# A nanobody against holo-[acyl-carrier-protein] synthase

Let's begin with the surface our nanobody covers on bacterial holo-[acyl-carrier-protein] synthase: a patch of helices, rich in aromatic side chains and edged with charges, and a neighboring loop. Every structure and binding outcome here comes from computation, and none from measurement.

Here is the target: MVRGSGIDIVEIKKLDRAVKRWGDVFLKRVYTAKELAYSRSKRHPLQHLAARFAAKEAIFKALGNSPKLNFRDIEIINDVNGRPFCRIKNRKTSIALSLSHTDHYAVASAIL

And here is the starting binder: EVQLVESGGGLVQAGGSLRLSCVASGINANLFFMAWYRQPPGNERDWVATINVFSTSYADSVKGRFTVSRDNAKNTLYLQMNSLEPEDTATYYCWDRNRMIWGQGTLVTVSS

The two are predicted to dock like this:
């Protein structure tokens, strides 16, 4: 029934520090261009970036920490109703995602 | 081109300690998202530990005994292994998740 699960939490302040310190070197290694454009279009870009990072990590854990996927191989997309789902390179696995955040933390869960 | 070279492996008695190093060489070697895996004789590679910009995580079998750390000034990843058990015998590999590259491995043998 459940074939895997993962959860991750990201402190938004730590993400802010990483972005300030390394800029695009960090951002372009983690996020796709679509993810960056989406997040930057929002009133609170760091919350959206943190939620996406947490989602990518939760998915990676749910897949057993497989060393076959990097961060950009897992793309987080919102549908027309704002609901998140993922697209994984070379894979059609359905993954149930749930994302949430406060001013300080973003959390994600992923269930295979 | 970035290359990863592990070192510090060897023969150690059960209960002992070893510290592994993984040195990244090459232009712009940033160690944002690194992991340790190990391959016991005759088995597949198992995840051991992950370090990213925010946090560390560990496989249940090594939690409390192994510590992953990073020195960005030296482009070096470390794995401190304490309270070693014969079941820890394996070739240990570092892995750069962004670049999806492996080191050549360092052999750890834990004798009873």
């Amino acid at each position: 029934m459940v074939r895997g699960s993962g959860i991750d939490i990201v402190e938004i302040k730590k993400l802010d520090r990483a972005v300030k310190r390394w800029g695009d070197v960090f951002l372009k290694r983690v996020y796709t261009a679509k993810e960056l454009a989406y997040s930057r279009s929002k009133r609170h870009p760091l919350q959206h970036l943190a939620a996406r990072f947490a989602a990518k990590e939760a998915i990676f854990k749910a897949l057993g920490n497989s060393p076959k996927l990097n961060f950009r191989d897992i793309e987080i997309i919102n549908d027309v109703n704002g609901r998140p789902f993922c697209r994984i390179k070379n894979r059609k696995t359905s993954i149930a995602l749930s994302l949430s955040h406060t001013d300080h933390y973003a959390v994600a869960s992923a269930i295979l | 081109e970035v290359q990863l070279v592990e070192s510090g492996g060897g023969l150690v008695q059960a209960g002992g300690s070893l510290r592994l190093s993984c040195v990244a060489s090459g232009i712009n070697a940033n160690l944002f998202f690194m992991a340790w895996y190990r391959q016991p004789p005759g088995n597949e590679r198992d995840w051991v530990a992950t370090i990213n910009v925010f946090s560390t995580s560990y496989a249940d079998s090594v939690k409390g005994r192994f510590t992953v750390s990073r020195d960005n000034a030296k482009n070096t990843l470390y794995l401190q292994m304490n309270s070693l058990e014969p079941e820890d015998t394996a070739t240990y590999y570092c892995w750069d998740r962004n670049r999806m590259i492996w080191g050549q491995g360092t052999l750890v043998t834990v004798s009873s």

We number each chain sequentially, without an antibody numbering scheme. The binder's CDR1 and CDR2 loops face the helices, its framework meets target Asn65 and Pro67, and CDR3 reaches both helices and loop. Each variant is built from, and compared with, the best design so far, which we call the template. Mutations are always in the binder.

## 1. Binder positions 32, 53 and 100

We start with p.Phe32Lys + p.Val53Phe + p.Met100Glu. Phe32 rests on target Trp22, Val25, Phe26 and Arg29, Val53 on target Trp22 and Phe26, and Met100 along target Lys68, Leu69 and Asn70. The prediction: probably a much worse binder.

Lys32 keeps only target Trp22, the new ring at 53 finds no additional partners, and Glu100 trades its packing for a hydrogen bond to target Asn70. Replacing two hydrophobic side chains with charges may be the cost.

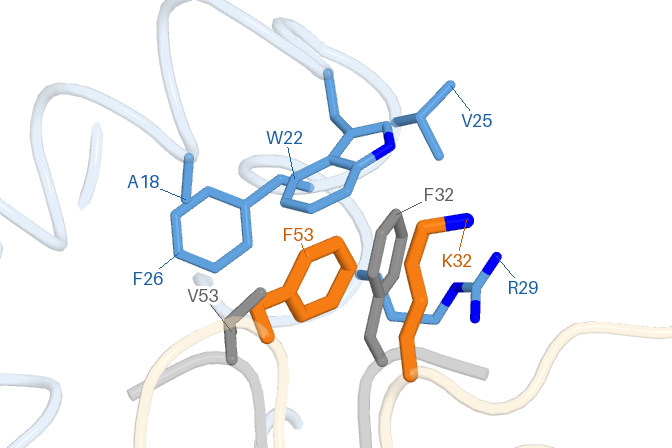
Here are p.Phe32Lys + p.Val53Phe near target Trp22 and Phe26, with old side chains gray, new ones orange and target residues blue. Throughout, dashed lines are the polar contacts of just the one model drawn; the text goes by what most predictions agree on, which may be fewer bonds.

## 2. Binder positions 52 and 95

Next is p.Asn52Glu + p.Trp95Ile. Asn52 grazes target Phe53 and Glu57, while Trp95 lies against target Pro67. With these in place, the target is predicted to be engaged far worse than by the template.

No reliable pose emerges. Plausibly, Glu52 repels target Glu57, or isoleucine cannot replace the flat ring against the proline.

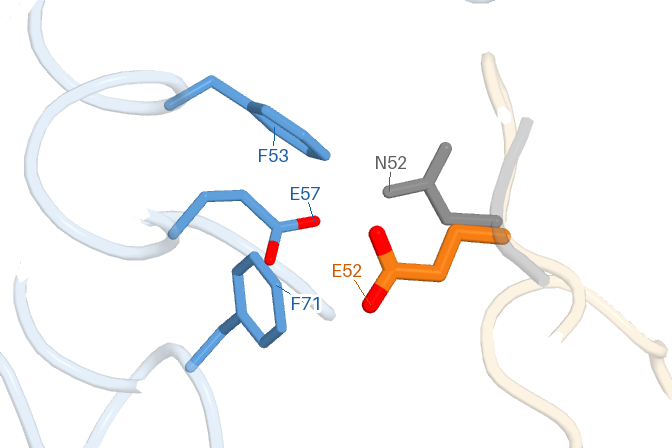
We see p.Asn52Glu beside target Phe53, Glu57 and Phe71.

## 3. Binder positions 32, 52 and 95

Now take p.Phe32Tyr + p.Asn52Val + p.Trp95Asn, changing the ring on the helical patch, the light contact with target Phe53 and the cover for target Pro67. All told, this variant is predicted to bind much more weakly.

Tyr32 hydrogen-bonds to target Trp22 but loses its other partners, Val52 meets target Phe53 and Phe71, and Asn95 makes no lasting contact. Both variants lacking Trp95 fare badly, suggesting that its ring matters, though neither isolates it.

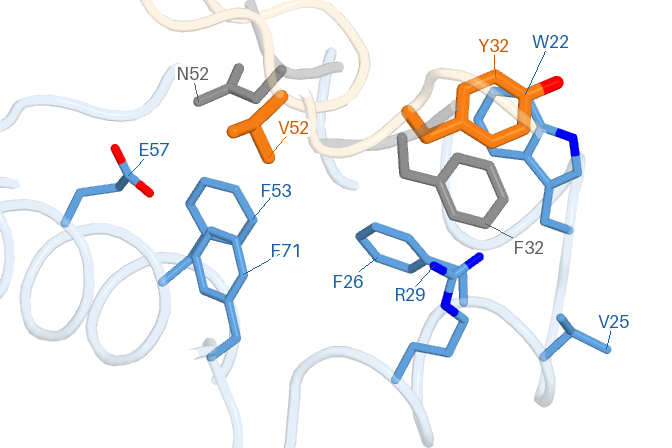
This shows p.Phe32Tyr + p.Asn52Val among target Trp22, Phe53 and Phe71.

## 4. Binder positions 32, 97 and 99

Consider p.Phe32Gly + p.Arg97Asp + p.Arg99Tyr. Phe32 covers the helical patch, Arg97 forms a salt bridge with target Glu57 while touching Phe60 and Phe71, and Arg99 sits near the like-charged target Arg29. If these are introduced, binding is expected to weaken sharply.

The model cannot place this binder confidently. Glycine removes a whole ring, and Asp97 would face another acid; either could contribute.

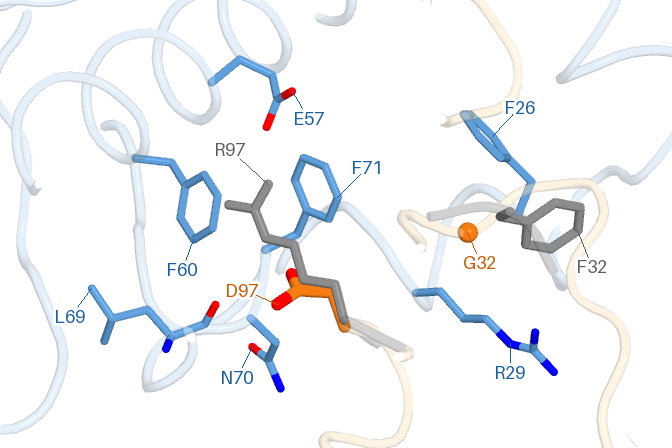
Laid onto the template's pose, p.Arg97Asp + p.Phe32Gly appear near target Phe26, Glu57 and Phe60.

## 5. Binder positions 30, 34 and 99

In p.Asn30Asp + p.Met34Gly + p.Arg99Asn, Asn30 and Arg99 both start near target Arg29, and Met34 has no steady target partner. The prediction: probably a neutral change.

Asp30 pairs with target Arg29, and the repulsion from 99 disappears. But binder Arg97 swaps its salt bridge for a backbone hydrogen bond to target Leu69, and binder Asn98 loses its bond to the Arg29 backbone. Gains and losses may cancel.

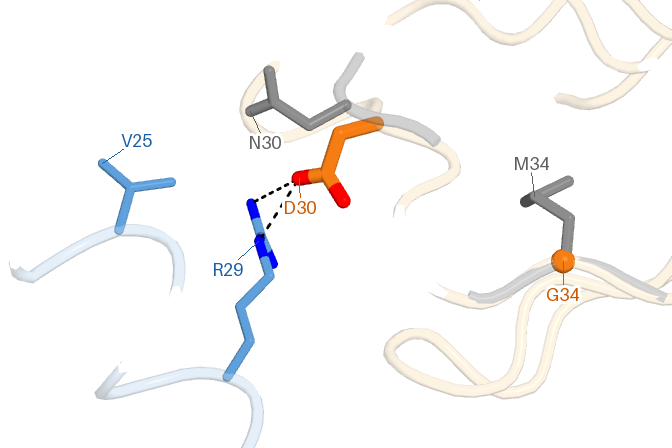
Here are p.Asn30Asp + p.Met34Gly, with target Val25 and Arg29.

## 6. Binder positions 32, 33 and 100

We turn to p.Phe32Leu + p.Phe33Gly + p.Met100Lys. Next to Phe32, Phe33 nestles among target Phe26, Val30, Phe53 and Phe71; Met100 follows the target loop. With these in place, predicted engagement matches the template's.

Leu32 and Gly33 hardly reach the target. Lys100, however, bonds to the backbone of target Lys68 and forms a salt bridge with Asp73, perhaps compensating for the missing rings.

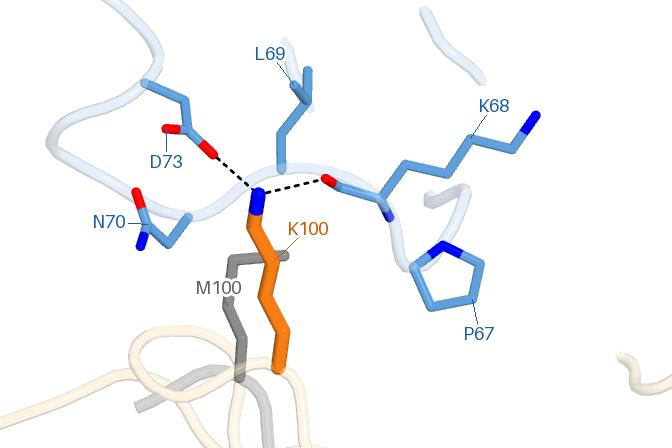
We see p.Met100Lys along target Lys68, Leu69, Asn70 and Asp73.

## 7. Binder positions 32, 98 and 99

Next comes p.Phe32Leu + p.Asn98Gly + p.Arg99Lys. All three original residues border target Arg29, with Asn98 hydrogen-bonded to its backbone. All told, modelled binding is about the same.

Leu32 holds only target Trp22, and Gly98 gives up the bond, while binder Phe33 and Lys99 now lean on target Arg29. Neither the ring at 32 nor that bond appears essential.

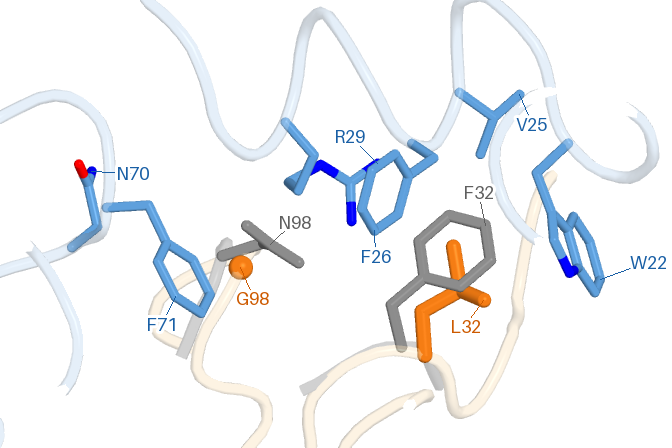
This shows p.Phe32Leu + p.Asn98Gly near target Trp22 and Arg29.

## 8. Binder positions 30, 33 and 99

Now try p.Asn30Asp + p.Phe33Tyr + p.Arg99Asn, altering two neighbors of target Arg29 and the ring in the aromatic cluster. If these are introduced, binding is expected to stay much as it is.

Asp30 again pairs with target Arg29. Tyr33 hydrogen-bonds to target Glu57 but leaves Phe26, Val30 and Phe53, and binder Arg97 loses its salt bridge. This looks like an even exchange.

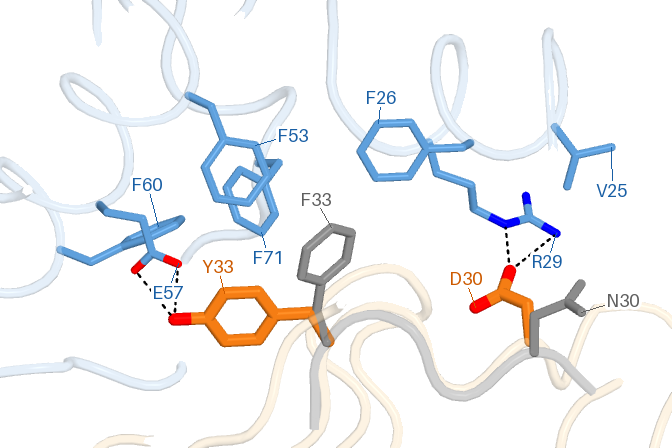
Here are p.Phe33Tyr + p.Asn30Asp near target Arg29, Glu57 and Phe71.

## 9. Binder positions 32 and 53

In p.Phe32Leu + p.Val53Pro, both original residues touch target Trp22 and Phe26. The prediction: probably a better binder, and it becomes our template.

Leu32 keeps target Trp22 and Pro53 keeps Phe26, while binder Phe54 loses a backbone bond to target Lys14. The contacts don't explain the gain. Proline may stiffen CDR2 in a useful shape, but we never see it introduced alone.

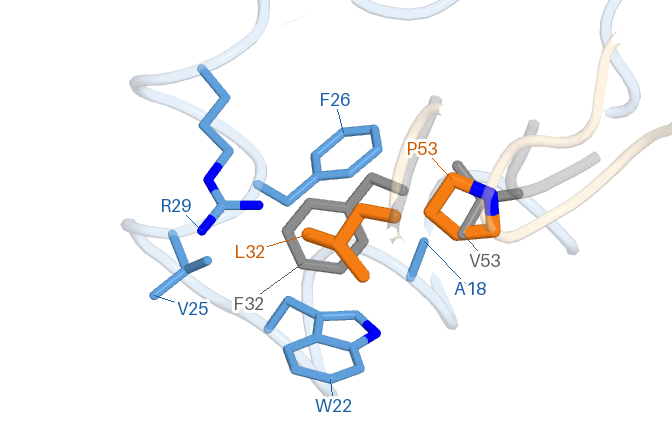
We see p.Phe32Leu + p.Val53Pro against target Trp22 and Phe26.

## 10. Binder positions 32, 33 and 100

Consider p.Leu32Phe + p.Phe33Tyr + p.Met100Lys. Leu32 touches target Trp22, Phe33 fills the aromatic cluster, and Met100 lines the loop. With these in place, the target is predicted to be engaged worse than by the template.

Phe32 regains its broad contact and Lys100 reaches target Asp73, but Tyr33 retains only target Phe71. Poorer packing at 33 is possible, though even glycine was tolerated there in another combination.

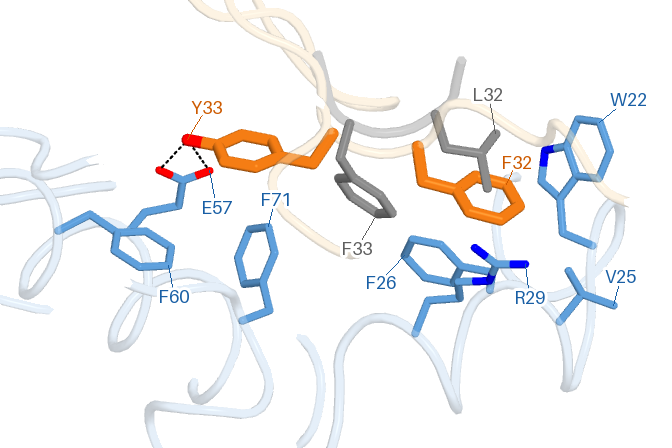
This shows p.Phe33Tyr + p.Leu32Phe among target Trp22, Phe26 and Phe71.

## 11. Binder positions 32, 54 and 97

Next is p.Leu32Tyr + p.Phe54Asn + p.Arg97Asn. Leu32 meets target Trp22, Phe54 occupies a pocket of target Val10, Lys14, Leu15, Phe26 and Phe53, and Arg97 pairs with target Glu57. All told, this variant is predicted to bind about as well.

Yet the pose changes. Tyr32 loses contact, Asn54 bonds to the backbone of target Ser66, and Asn97 meets target Phe53. So we cannot conclude that the original pose tolerates these mutations.

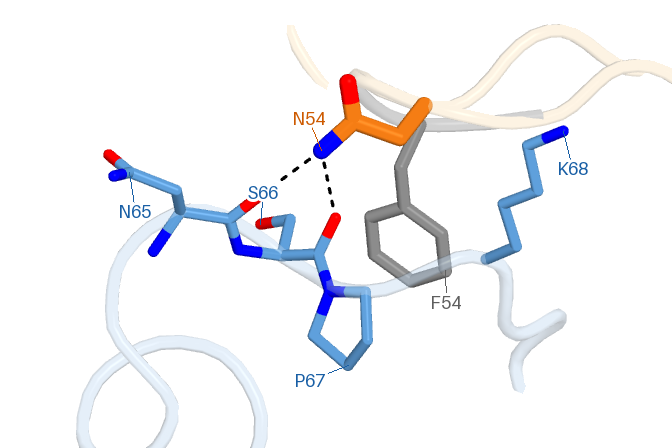
With the template laid onto the new pose, p.Phe54Asn appears beside target Ser66 and Lys68.

## 12. Binder positions 30, 52 and 54

Take p.Asn30Asp + p.Asn52Thr + p.Phe54Leu. In this template, Asn30 hydrogen-bonds to target Arg29, Asn52 touches target Phe53, and Phe54 fills the pocket. If these are introduced, binding is expected to improve, so we carry all three forward.

Asp30 makes a salt bridge with target Arg29, Thr52 keeps target Phe53, and Leu54 retains the pocket's hydrophobic walls. Charge pairing and an easier fit may both help.

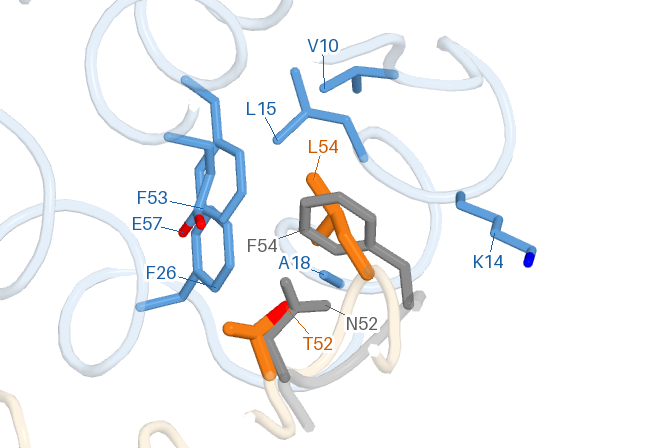
Here are p.Phe54Leu + p.Asn52Thr near target Val10, Leu15, Phe26 and Phe53.

## 13. Binder positions 32, 33 and 54

In p.Leu32Phe + p.Phe33Leu + p.Leu54Phe, we change the residues on target Trp22, in the aromatic cluster and in the pocket. The prediction: probably a worse binder.

The restored rings touch more of the target, while Leu33 holds target Phe53 and Phe71 but loses Phe26, Arg29 and Val30. Where a ring sits may matter more than how much it touches.

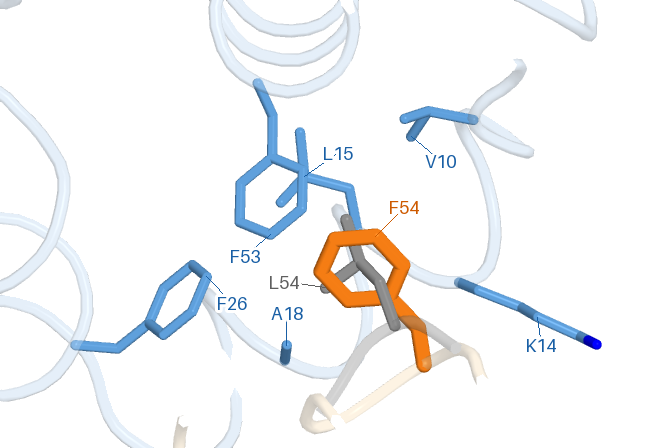
We see p.Leu54Phe among target Val10, Lys14, Leu15 and Phe26.

## 14. Binder positions 32, 98 and 99

Now comes p.Leu32Ile + p.Asn98Tyr + p.Arg99Lys. Leu32 touches target Trp22, Asn98 and Arg99 flank target Arg29, and the backbone at 98 bonds to target Asn70. With these in place, predicted engagement is essentially unchanged.

Ile32 and Lys99 behave like their predecessors, and Tyr98 stays on target Arg29 without the backbone bond. These positions seem accommodating.

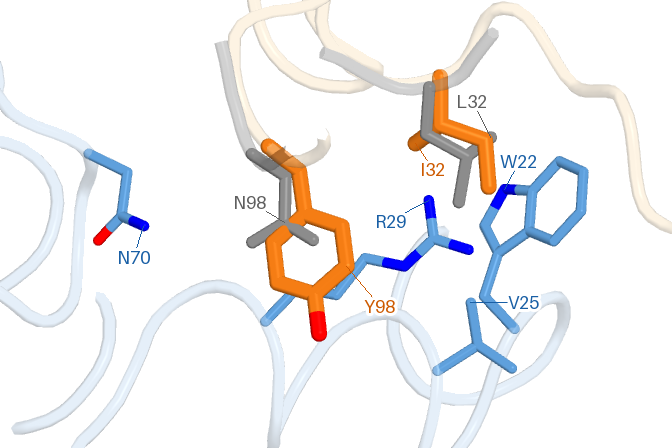
This shows p.Asn98Tyr + p.Leu32Ile near target Trp22, Arg29 and Asn70.

## 15. Binder positions 30, 32 and 99

Consider p.Asp30Gly + p.Leu32Trp + p.Arg99Ile. Asp30 pairs with target Arg29, Arg99 lies near it, and Leu32 meets target Trp22. All told, this variant is predicted to bind more weakly.

Gly30 and Ile99 make no stable contact. Trp32 spreads onto target Val25 and Arg29, and binder Phe33 loses touch with that arginine. The extra bulk apparently fails to make up for what is lost.

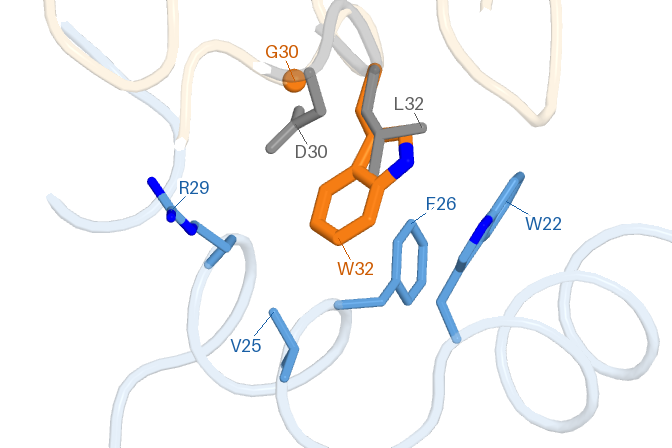
Here are p.Leu32Trp + p.Asp30Gly beside target Trp22, Val25 and Arg29.

## 16. Binder positions 54, 97 and 100

Next is p.Leu54Asn + p.Arg97Phe + p.Met100Thr, touching the hydrophobic pocket, the bridge to target Glu57 and the loop contact. If these are introduced, binding is expected to weaken greatly.

No dependable pose is found. Disturbing three separate footholds together is probably too much.

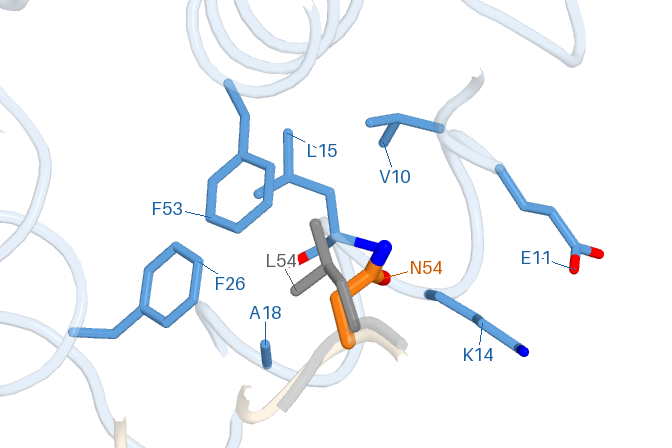
Laid onto the template's pose, p.Leu54Asn appears among target Val10, Leu15 and Phe26.

## 17. Binder positions 30, 98 and 100

In p.Asp30Asn + p.Asn98Thr + p.Met100Lys, Asp30 and Asn98 start on target Arg29, and Met100 on the loop. The prediction: probably a neutral change.

Asn30 keeps a backbone bond to target Arg29, Thr98 preserves its predecessor's contacts, and Lys100 pairs with target Asp73. One salt bridge may simply replace another.

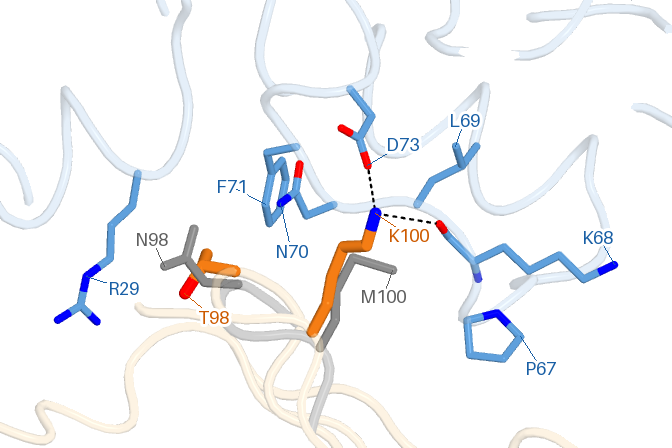
We see p.Met100Lys + p.Asn98Thr near target Arg29, Asn70 and Asp73.

## 18. Binder positions 28, 57 and 98

Now take p.Asn28Gly + p.Ser57Asp + p.Asn98Thr. Asn28 brushes target Arg29, Ser57 has no regular partner, and Asn98 contacts target Arg29 and Asn70. With these in place, the target is predicted to be engaged better, giving us a new template.

Gly28 stays clear, Asp57 forms a salt bridge with target Lys61, and Thr98 hydrogen-bonds to target Arg29 while reaching Phe71. The added charge pair is an attractive explanation, though the three mutations share the credit.

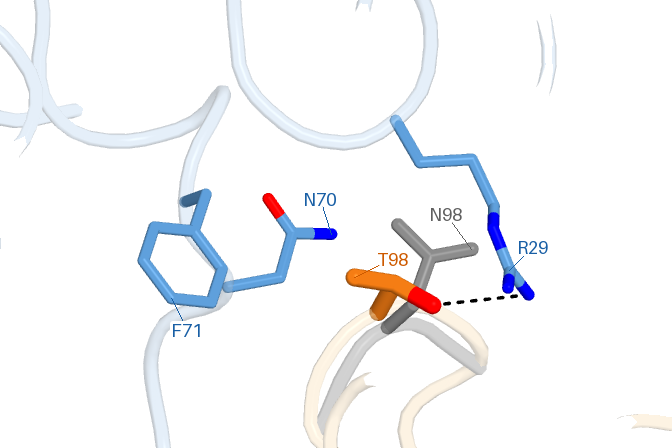
This shows p.Asn98Thr among target Arg29, Asn70 and Phe71.

## 19. Binder positions 32, 33 and 100

Consider p.Leu32Met + p.Phe33Ser + p.Met100Phe, at the contacts with target Trp22, the aromatic cluster and the loop. All told, this variant is predicted to bind far more weakly.

Met32 extends to target Val25 and Phe26, Phe100 keeps the loop contacts, and Ser33 only skims target Phe71. Emptying the cluster may be costly here, without the Lys100 bridge that accompanied glycine in variant 6.

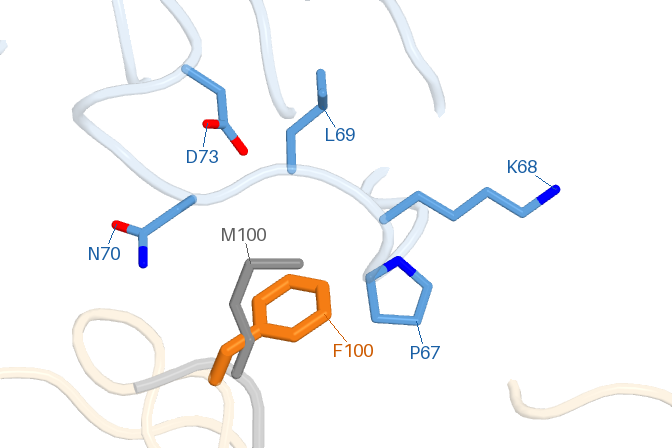
Here is p.Met100Phe along target Lys68, Leu69 and Asn70.

## What this target wants

The best design is variant 18, which carries the mutations of variants 9, 12 and 18. Its interface is modelled with confidence, and it is predicted to bind far better than the starting binder.

Here is its sequence: EVQLVESGGGLVQAGGSLRLSCVASGIGADLLFMAWYRQPPGNERDWVATITPLSTDYADSVKGRFTVSRDNAKNTLYLQMNSLEPEDTATYYCWDRTRMIWGQGTLVTVSS

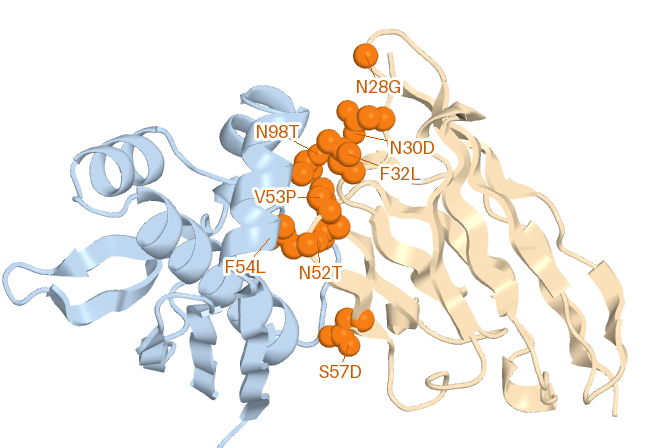
The whole final complex shows the target in pale blue, the binder in pale orange and side chains that differ from the start as orange spheres.

Remembering that mutations always come in groups, we can say the predictions favor a hydrophobic center. Binder Phe33 sits among target Phe26, Val30, Phe53 and Phe71, with moderately sized neighbors: Leu32 on target Trp22, Thr52 and Pro53 in CDR2, and Leu54 in the pocket by target Leu15. On the target loop, they favor keeping binder Tyr37, Trp47, Trp95 and Trp102 around Asn65 and Pro67, and methionine, or sometimes lysine, at binder position 100.

Around that center, they favor complementary charges: binder Asp30 with target Arg29, binder Asp57 with target Lys61, and binder Arg97 with target Glu57. Binder Thr98 adds a hydrogen bond, although positions 98 and 99 seem tolerant.

The predictions argue against acids at binder positions 52, 97 and 100, against replacing Trp95, and against shrinking Phe33 without compensation. Nor do they reward large rings at 32 in the later templates, where touching more of the target does not bring stronger predicted binding.